Minibinder substitutions against a Flavobacteriales DUF1573 domain-containing protein

A leucine in a loop, leading into a largely nonpolar stretch of strands, was the landmark of this site on the DUF1573 domain-containing protein from Flavobacteriales. An aspartate and an arginine added charge at the margins. Nothing was measured in the lab: all structures and outcomes were computed.

Target sequence: MTMVSRRNLLHALAVVALASWAACDQPQVPGTQAIVIPGTAAEGGAQTVARPTLVFQDTLHAFGTISEGHVVTHRFSFRNNGPGQALIADVSTTCGCTVPKTWPRHALAPGEEGVVEVAFDSHDKSGPQDKVVSVVANTDPSVVRLHLVGEVLTSH

Starting binder, 63 residues: SHHPPHLSKEEEQALYEQFFAIMREELEKYKKEDPGEGGGEQAAALERALRRLRRRLRRRRRS

Predicted structure:
């Protein structure tokens, strides 16, 4: 029990010592001091702690002005920026007019690229549109929102 | 360069189970801290994703 208390005290003193010049009472030559990089020590440790990130080339697609009844498709390209495996659990939309056509169902390795392909059916739509597609994955953030934005003109 | 290794059945299942744990934890966070704001839409998306992921895992087990 007492040994744990000494370790906790050392961590607290190290922080105070950096804030207090008295902890190192002599100037140090910069070229002789070893630089401790915490990230290096973590690389071999807990691989499940760091959640991967999906980096999309674009998260908003402007389809411009279209006539009602046209189907707009777009391929949202992305990369798993690591450090871990990325898995897309679901791609969902708020209306039935926008459907996810294809998206990767397998786990993506760090650096692996993928595409989320979506379609917007403009039947029975008119005016300004902003259709949201939610990509849910084991990433940070867990939900990535993609947008199809444009205007639908009616023939009548 | 060489193609990346595919995951074994065991590795894939472990990834799914880890994913379930993350999503359940986040869902509880949104339900407690933000129950009527933008969190509600994120919670709904997470709940749907949980259901789909669970169905995928069951299909893989039964082939």
């Amino acid at each position: 029990m007492t040994m744990v208390s000494r370790r906790n005290l050392l961590h607290a003193l190290a922080v105070v010592a950096l804030a207090s010049w008295a902890a190192c009472d002599q100037p140090q030559v910069p070229g002789t001091q070893a630089i401790v990089i915490p990230g290096t020590a973590a690389e071999g440790g807990a691989q499940t702690v760091a959640r991967p990130t999906l980096v999309f080339q674009d998260t908003l697609h402007a389809f411009g002005t279209i006539s009602e009844g046209h189907v707009v498709t777009h391929r949202f390209s992305f990369r798993n920026n690591g450090p871990g495996q990325a898995l897309i659990a679901d791609v969902s939309t708020t209306c039935g007019c926008t459907v996810p056509k294809t998206w990767p169902r397998h786990a993506l390795a760090p650096g692996e690229e993928g595409v989320v392909e979506v379609a917007f059916d403009s039947h029975d739509k008119s005016g300004p549109q902003d259709k949201v597609v939610s990509v849910v994955a084991n990433t940070d953030p867990s939900v990535v929102r993609l947008h199809l934005v444009g205007e639908v003109l009616t023939s009548h | 360069s060489h193609h990346p290794p595919h995951l074994s059945k065991e590795e894939e299942q472990a990834l799914y189970e880890q994913f379930f744990a993350i999503m359940r934890e986040e869902l509880e966070k949104y339900k407690k801290e933000d129950p009527g704001e933008g969190g509600g839409e994120q919670a709904a998306a997470l709940e749907r994703a949980l259901r789909r992921l669970r169905r995928r895992l069951r299909r893989r087990r039964r082939s």

The binder began with a short loop, followed by two helices that faced the target. Helix 1 lay against that leucine, Leu87, and reached the target's Arg51, while helix 2 crossed the target's Ala89, Asp90 and Val136. Every substitution was made in the binder, and each variant was compared with the best design up to that point, called the template.

Variant 1. Phe19Gln with Leu46Phe was predicted to fall below the template. In helix 1, Phe19 had rested on the target's Leu87, Ala89, Ala137 and Asn138, while Leu46 in helix 2 only grazed the target's Val136, Ser142 and Val143. The variant could not be placed reliably. A polar amide would probably cover the first patch poorly, but the added bulk at position 46 could also have contributed.

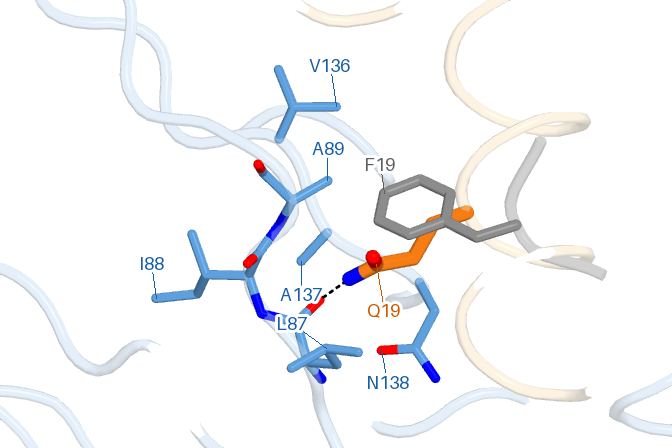
Phe19Gln near Leu87, Ala89, Ala137 and Asn138, with the old side chain gray, the new one orange and target residues blue. Dashes in these pictures mark polar contacts in a single prediction; the text goes by what most predictions agree on, which may be fewer bonds.

Variant 2. With Leu15Ile and Leu46Phe, the binder was expected to hold the target less tightly than the template. Leu15 in helix 1 had leaned on the target's Gln85, and no dependable arrangement emerged after the change. Isoleucine branches closer to the backbone and suits a helix less well than leucine. Leu46Phe had now appeared in two weaker variants, making it a suspect, though it was never tried alone.

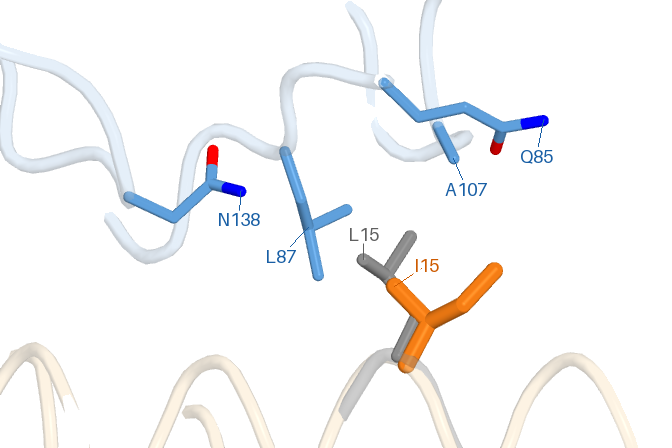
Leu15Ile with the target's Gln85, Leu87, Ala107 and Asn138.

Variant 3. The Leu15Arg and Tyr16Phe variant engaged the target less strongly than the template in the prediction. These helix 1 neighbours had touched the target's Gln85 and Leu87, respectively, and the new complex was too uncertain to interpret. Phenylalanine kept the ring and removed only a hydroxyl, so the charge placed beside a nonpolar patch at position 15 seemed the likelier cause.

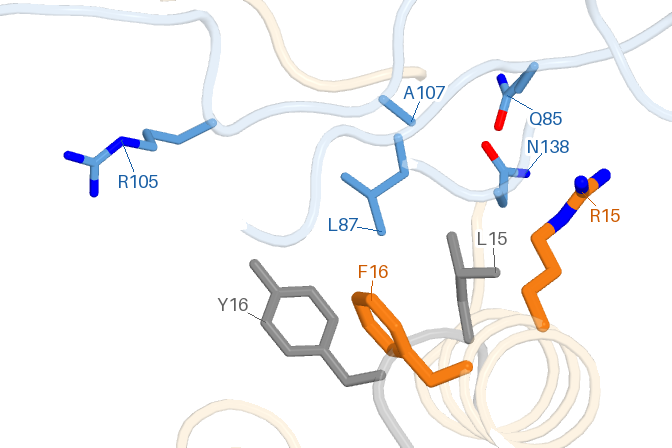
Leu15Arg and Tyr16Phe with the target's Gln85, Leu87 and Arg105.

Variant 4. After Glu26Asp and Ala45Gly, the modelled interface was plausibly less stable. Glu26 in helix 1 had formed a salt bridge with the target's Arg51 and a hydrogen bond to its Ser142, while Ala45 in helix 2 had brushed its Val136. The variant's position on the target was unresolved. Aspartate retains the charge with less reach, and glycine tends to loosen a helix, so either could have been responsible.

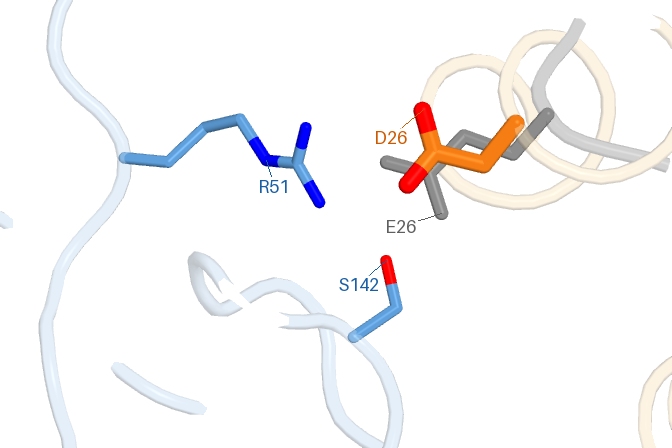
Glu26Asp, laid onto the earlier design's pose, with the target's Arg51 and Ser142.

Variant 5. In the Gln42Met and Ala45Ile variant, predicted recognition of the target was far better. Gln42 had made no lasting contact, whereas Met42 lay against the target's Val143. Ile45 met the target's Ser134, where alanine had only skimmed Val136. The binder shifted, and its Leu15 now also reached the target's Leu87. Larger nonpolar side chains probably let helix 2 cover more strand surface, although their separate shares were unknown. This variant became the template.

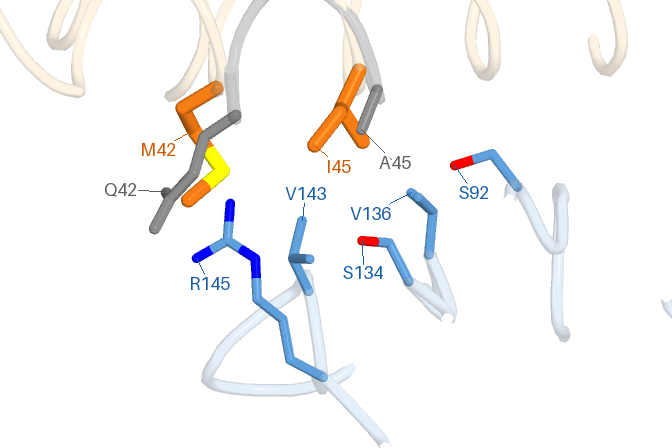
Ala45Ile and Gln42Met with the target's Ser134, Val136 and Val143.

Variant 6. Glu26Phe with Met42Leu was computed to sit far below the template. Phe26 still touched the target's Arg51 and Ser142 but made neither the salt bridge nor the hydrogen bond. Leu42 kept methionine's contact with the target's Val143. Elsewhere, the binder's Leu15 left Leu87, and its Arg48 lost a salt bridge with the target's Asp90. Removal of the carboxylate was the more likely explanation, though Met42Leu was not cleared.

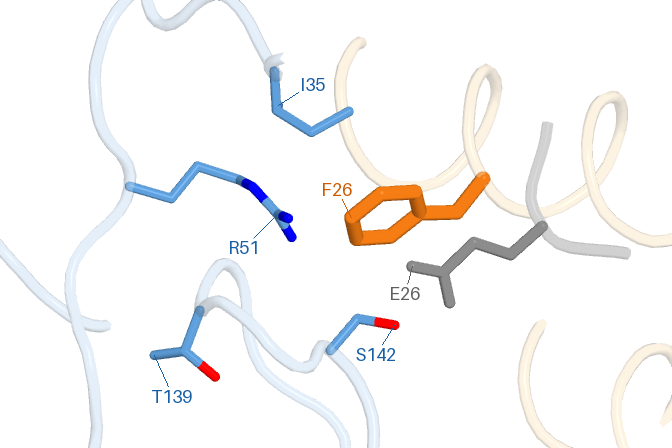
Glu26Phe with the target's Arg51, Thr139 and Ser142.

Variant 7. With Tyr16Leu and Phe19Arg, the binder was expected to attach far less tightly than the template. Both original rings had lain on the target's Leu87, with Phe19 extending over Ala89, Ala137 and Asn138. No trustworthy placement remained. Burying arginine on this uncharged surface would be costly, so this result and variant 1 both suggested a need for nonpolar cover at position 19, though the lost tyrosine may have mattered too.

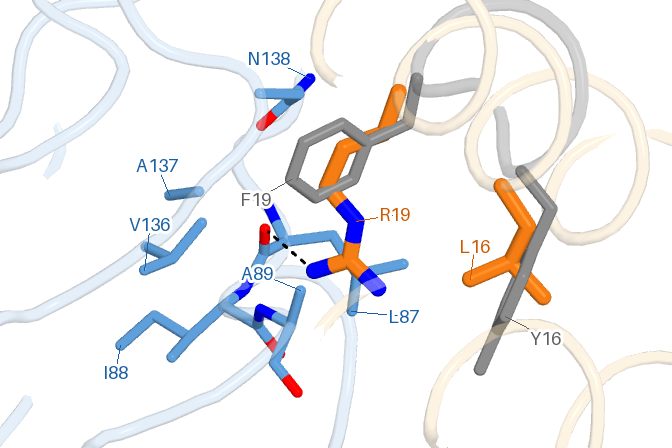
Phe19Arg and Tyr16Leu with the target's Leu87, Ala89, Ala137 and Asn138.

Variant 8. The His2Asn and Glu17Arg variant was predicted to engage the target about as strongly as the template. His2, in the binder's opening loop, had made only glancing contact with the target's His106 and Glu112, and asparagine gave that up. Position 17 in helix 1 stayed clear of the target with either side chain, which probably explained why a charge reversal was tolerated.

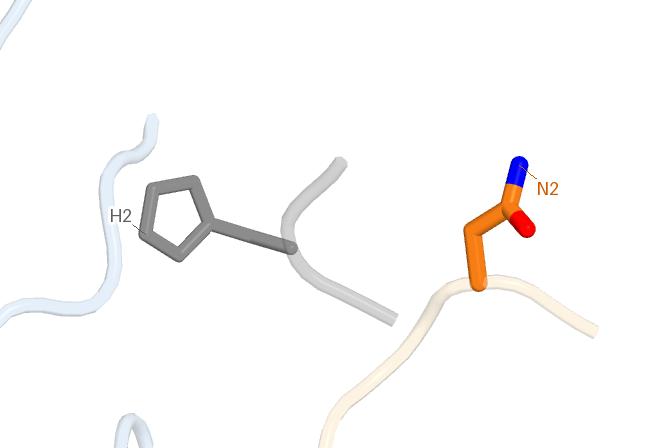
His2Asn, with the old binder laid onto the new pose and no target residue close enough to draw.

Variant 9. After Leu7Trp and Leu46Trp, the computed interface was plausibly far less stable. Leu7 in the opening loop had rested on the target's Gln85, and Leu46 had lightly touched the target's Val136, Ser142 and Val143. The variant found no convincing fit. Every variant with an aromatic ring at position 46 had fared worse, hinting at limited room, but the tryptophan at position 7 could equally have interfered.

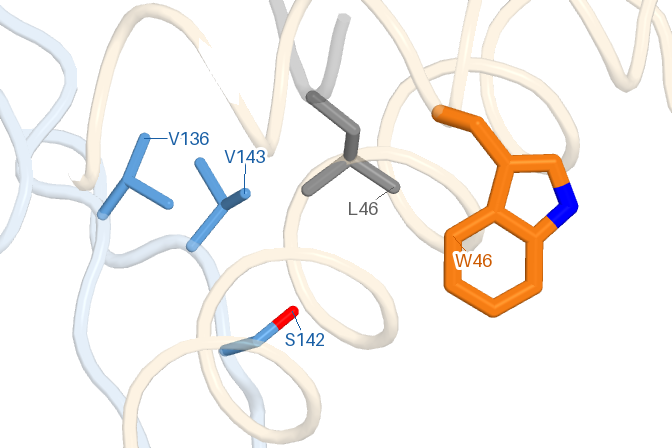
Leu46Trp, laid onto the earlier design's pose, with the target's Val136, Ser142 and Val143.

Variant 10. In the Leu15Gln and Glu41Arg variant, modelled recognition was far poorer. Leu15 had covered the target's Gln85 and Leu87, while Glu41 in helix 2 had just reached the target's Arg145. The new arrangement was uncertain. Glutamine would offer less nonpolar surface to Leu87, and Arg41 might be repelled by Arg145. Together with the isoleucine and arginine variants, this suggested that leucine's shape and nonpolar character both suited position 15.

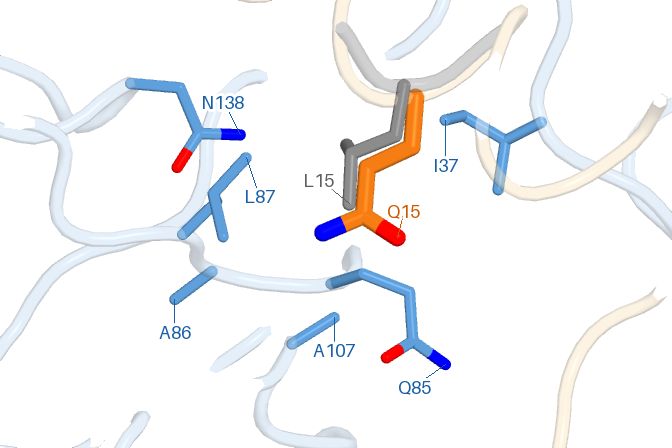
Leu15Gln, laid onto the earlier design's pose, with the target's Gln85, Leu87 and Asn138.

Variant 11. Leu7Ser with Glu11Val came out below the template in the prediction. The small, polar serine lost the contact that Leu7 had made with the target's Gln85. Position 11 in helix 1 had no persistent partner before or after. The missing leucine contact offered a direct explanation, although valine, a poor helix former, might have added a cost of its own.

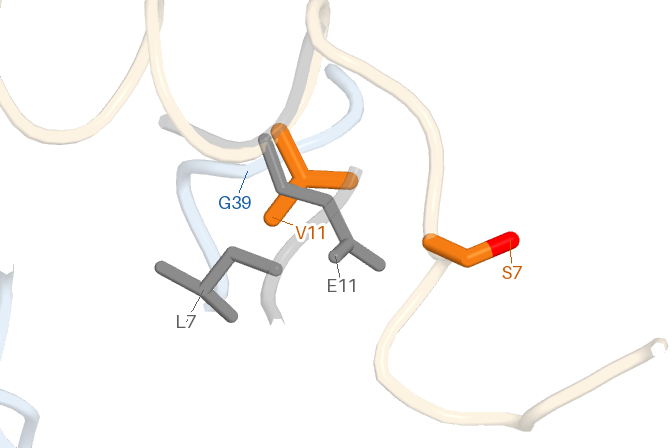
Leu7Ser and Glu11Val, with the old binder laid onto the new pose, and the target's Gly39.

Variant 12. With Glu11Val and Ala14Phe, the binder was expected to bind less tightly than the template. Neither helix 1 position held a stable contact with the target in either design, so the contacts did not explain the decline. Replacing two helix-favoring residues with exposed hydrophobic ones may have unsettled the helix. Glu11Val was shared with variant 11 but was not isolated.

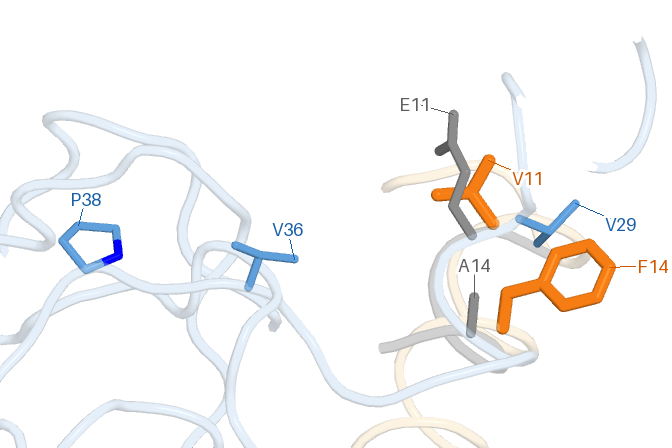
Ala14Phe and Glu11Val with the target's Val29, Val36 and Pro38.

Variant 13. The Met23Leu and Arg52Lys variant engaged the modelled target more strongly than the template. In helix 1, Leu23 grazed the target's Val136, as methionine had, and also its Ser142. In helix 2, Lys52 stayed against the target's Asp90 without arginine's salt bridge. Elsewhere, the binder's His3 and Gln18 gained hydrogen bonds to the target's Glu112 and Val49 backbone, respectively, and its Arg56 settled against the target's Trp103. The benefit may have come from a subtle reseating, attributable to neither substitution alone. This variant became the template.

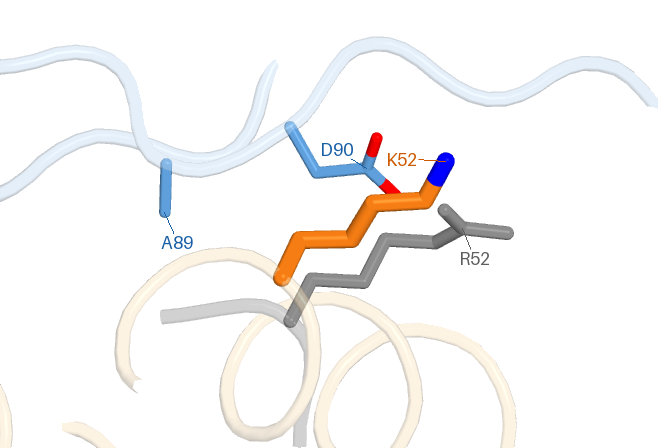
Arg52Lys with the target's Ala89 and Asp90.

Variant 14. After Pro5Ser and Glu11Gln, the predicted interface was plausibly as stable as before. Neither original residue had a regular partner on the target. Ser5 in the opening loop came to brush the target's Ala107, and Gln11 remained free. The hydrogen bonds from the binder's His3 and Gln18 both disappeared without evident cost, suggesting that they had contributed little to the preceding gain.

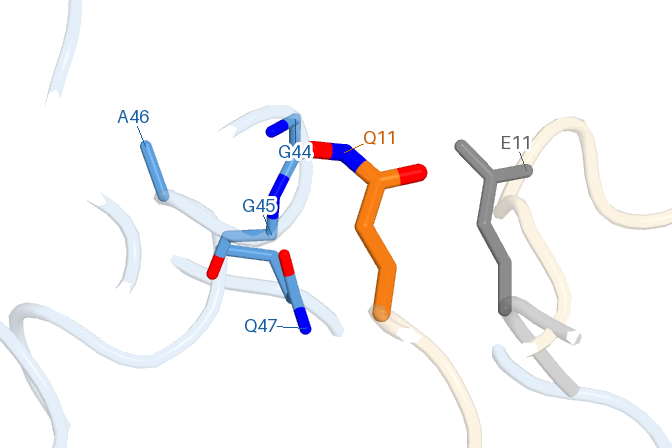
Glu11Gln with the target's Gly44, Gly45, Ala46 and Gln47.

Variant 15. In the Pro5Ser and Ser8Thr variant, computed recognition was essentially intact. Both loop positions lacked sustained contact with the target before and after, so the earlier touch between Ser5 and Ala107 did not recur. The His3 and Gln18 hydrogen bonds were again absent. Small polar residues appeared acceptable at these two spots.

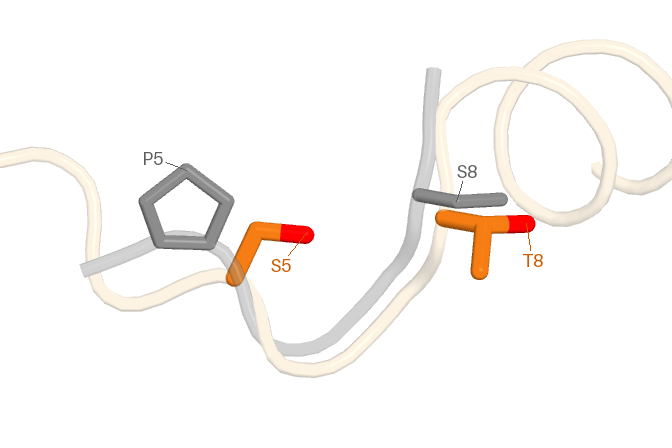
Pro5Ser and Ser8Thr, with no target residue close enough to draw.

Variant 16. Leu7Asn with Glu41Ala was predicted to land far below the template. Asn7 no longer reached the target's Gln85, and Ala41 lost glutamate's faint contact with the target's Thr94. The binder's Leu23 sat more firmly on the target's Val136, and its Arg56 moved away from the like-charged Arg105, but the His3 and Gln18 hydrogen bonds were lost. With the serine and tryptophan variants, this pointed to a preference for leucine at position 7, although both variants lacking Glu41 had also dropped sharply.

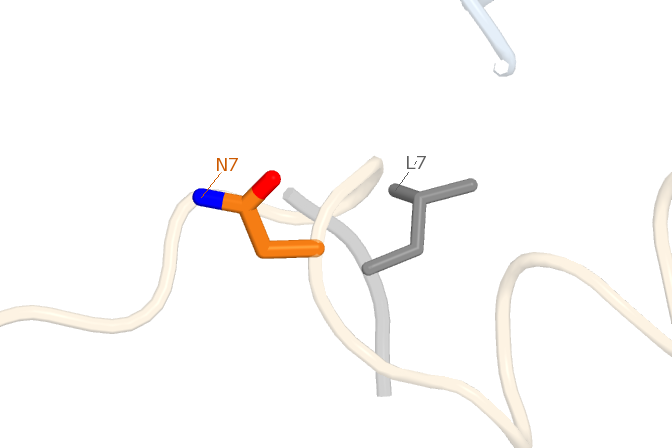
Leu7Asn, with the old binder laid onto the new pose and no target residue close enough to draw.

Variant 17. With Glu11Gln and Glu28Ala, the binder was expected to bind about as tightly as the template. Both helix 1 positions stayed out of the interface, and the binder's Gln18 again released the target's Val49 backbone. Glutamine and alanine both sit comfortably in helices. The contrast with the Glu11Val variants suggested that helix compatibility might matter more than charge at position 11.

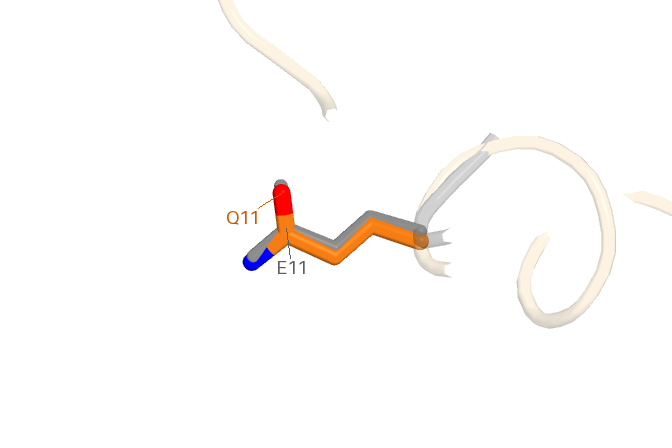
Glu11Gln, with no target residue close enough to draw.

Variant 18. The His3Asn and Arg56Met variant was predicted to engage the target less strongly than the template. Arg56 in helix 2 had hydrogen-bonded to the backbone of the target's Ile88, Ala89 and Arg105 and lain against its Trp103, whereas methionine merely grazed Ala89. Asn3 lost histidine's bond to the target's Glu112 and most of its contact with His106. The Gln18 bond also went, while Leu23 pressed closer to Val136. Since the His3 and Gln18 bonds had seemed dispensable, the likelier cause was losing arginine's backbone bonds, even with the repulsion from Arg105 relieved.

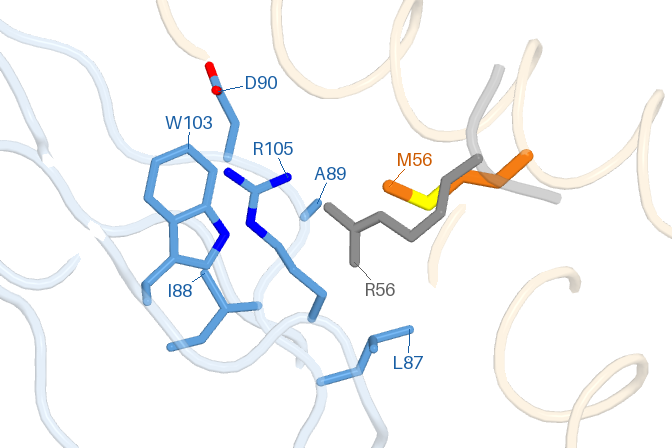
Arg56Met with the target's Ile88, Ala89, Trp103 and Arg105.

Variant 19. After His6Arg and Ile22Ala, the modelled interface was plausibly less stable. Arg6 in the opening loop lost histidine's light contact with the target's Glu112. Ile22 in helix 1 had lain along the target's Arg51, which alanine scarcely reached. The binder's Glu26 lost its salt bridge to Arg51, His3 its bond to Glu112 and Arg56 its bond to the Arg105 backbone, though Leu23 gained contact with Val136. Isoleucine may have held Arg51 in position for Glu26, but His6Arg could not be excluded.

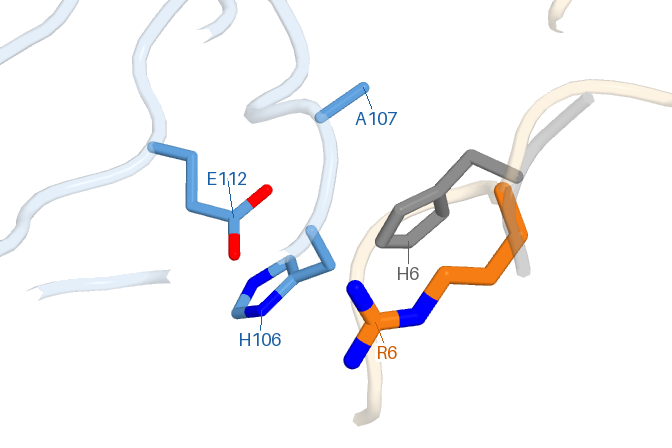
His6Arg with the target's His106, Ala107 and Glu112.

The best design overall was variant 13, which carried Met23Leu, Gln42Met, Ala45Ile and Arg52Lys. It had a confidently modelled interface and was predicted to bind far better than the starting binder.

Final sequence: SHHPPHLSKEEEQALYEQFFAILREELEKYKKEDPGEGGGEMAAILERALRKLRRRLRRRRRS

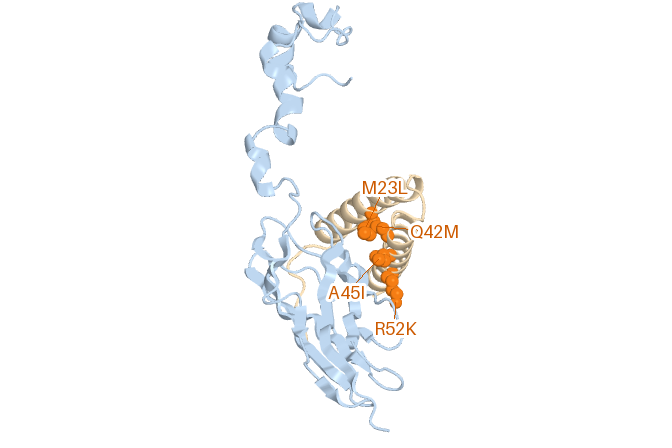
The whole final complex, with the target pale blue, the binder pale orange and the side chains that differ from the start as orange spheres.

Because substitutions came in pairs, the preferences at individual positions remained inferences. The predictions favored nonpolar cover for the target's Gln85, Leu87 and Ala89 region, supplied by the binder's Leu7, Leu15, Tyr16, Phe19 and Leu53. They also favored sizeable nonpolar side chains on helix 2, with Met42 against the target's Val143 and Ile45 against its Ser134.

Around that core, the predictions favored a full-length glutamate at binder position 26 for the target's Arg51 and Ser142, with Ile22 alongside, and an arginine at position 56 to bond with the target's backbone. The target's Asp90 was met by Arg48 and Lys52, and a salt bridge from position 52 appeared unnecessary. Binder positions 2, 5, 8, 17 and 28 tolerated the changes tried, as did position 11 with glutamine.

The predictions argued against polar or charged residues at binder positions 7, 15 and 19, aromatic bulk at 46, shortening or removing the acid at 26, replacing Glu41, and exposed hydrophobic residues at 11 and 14.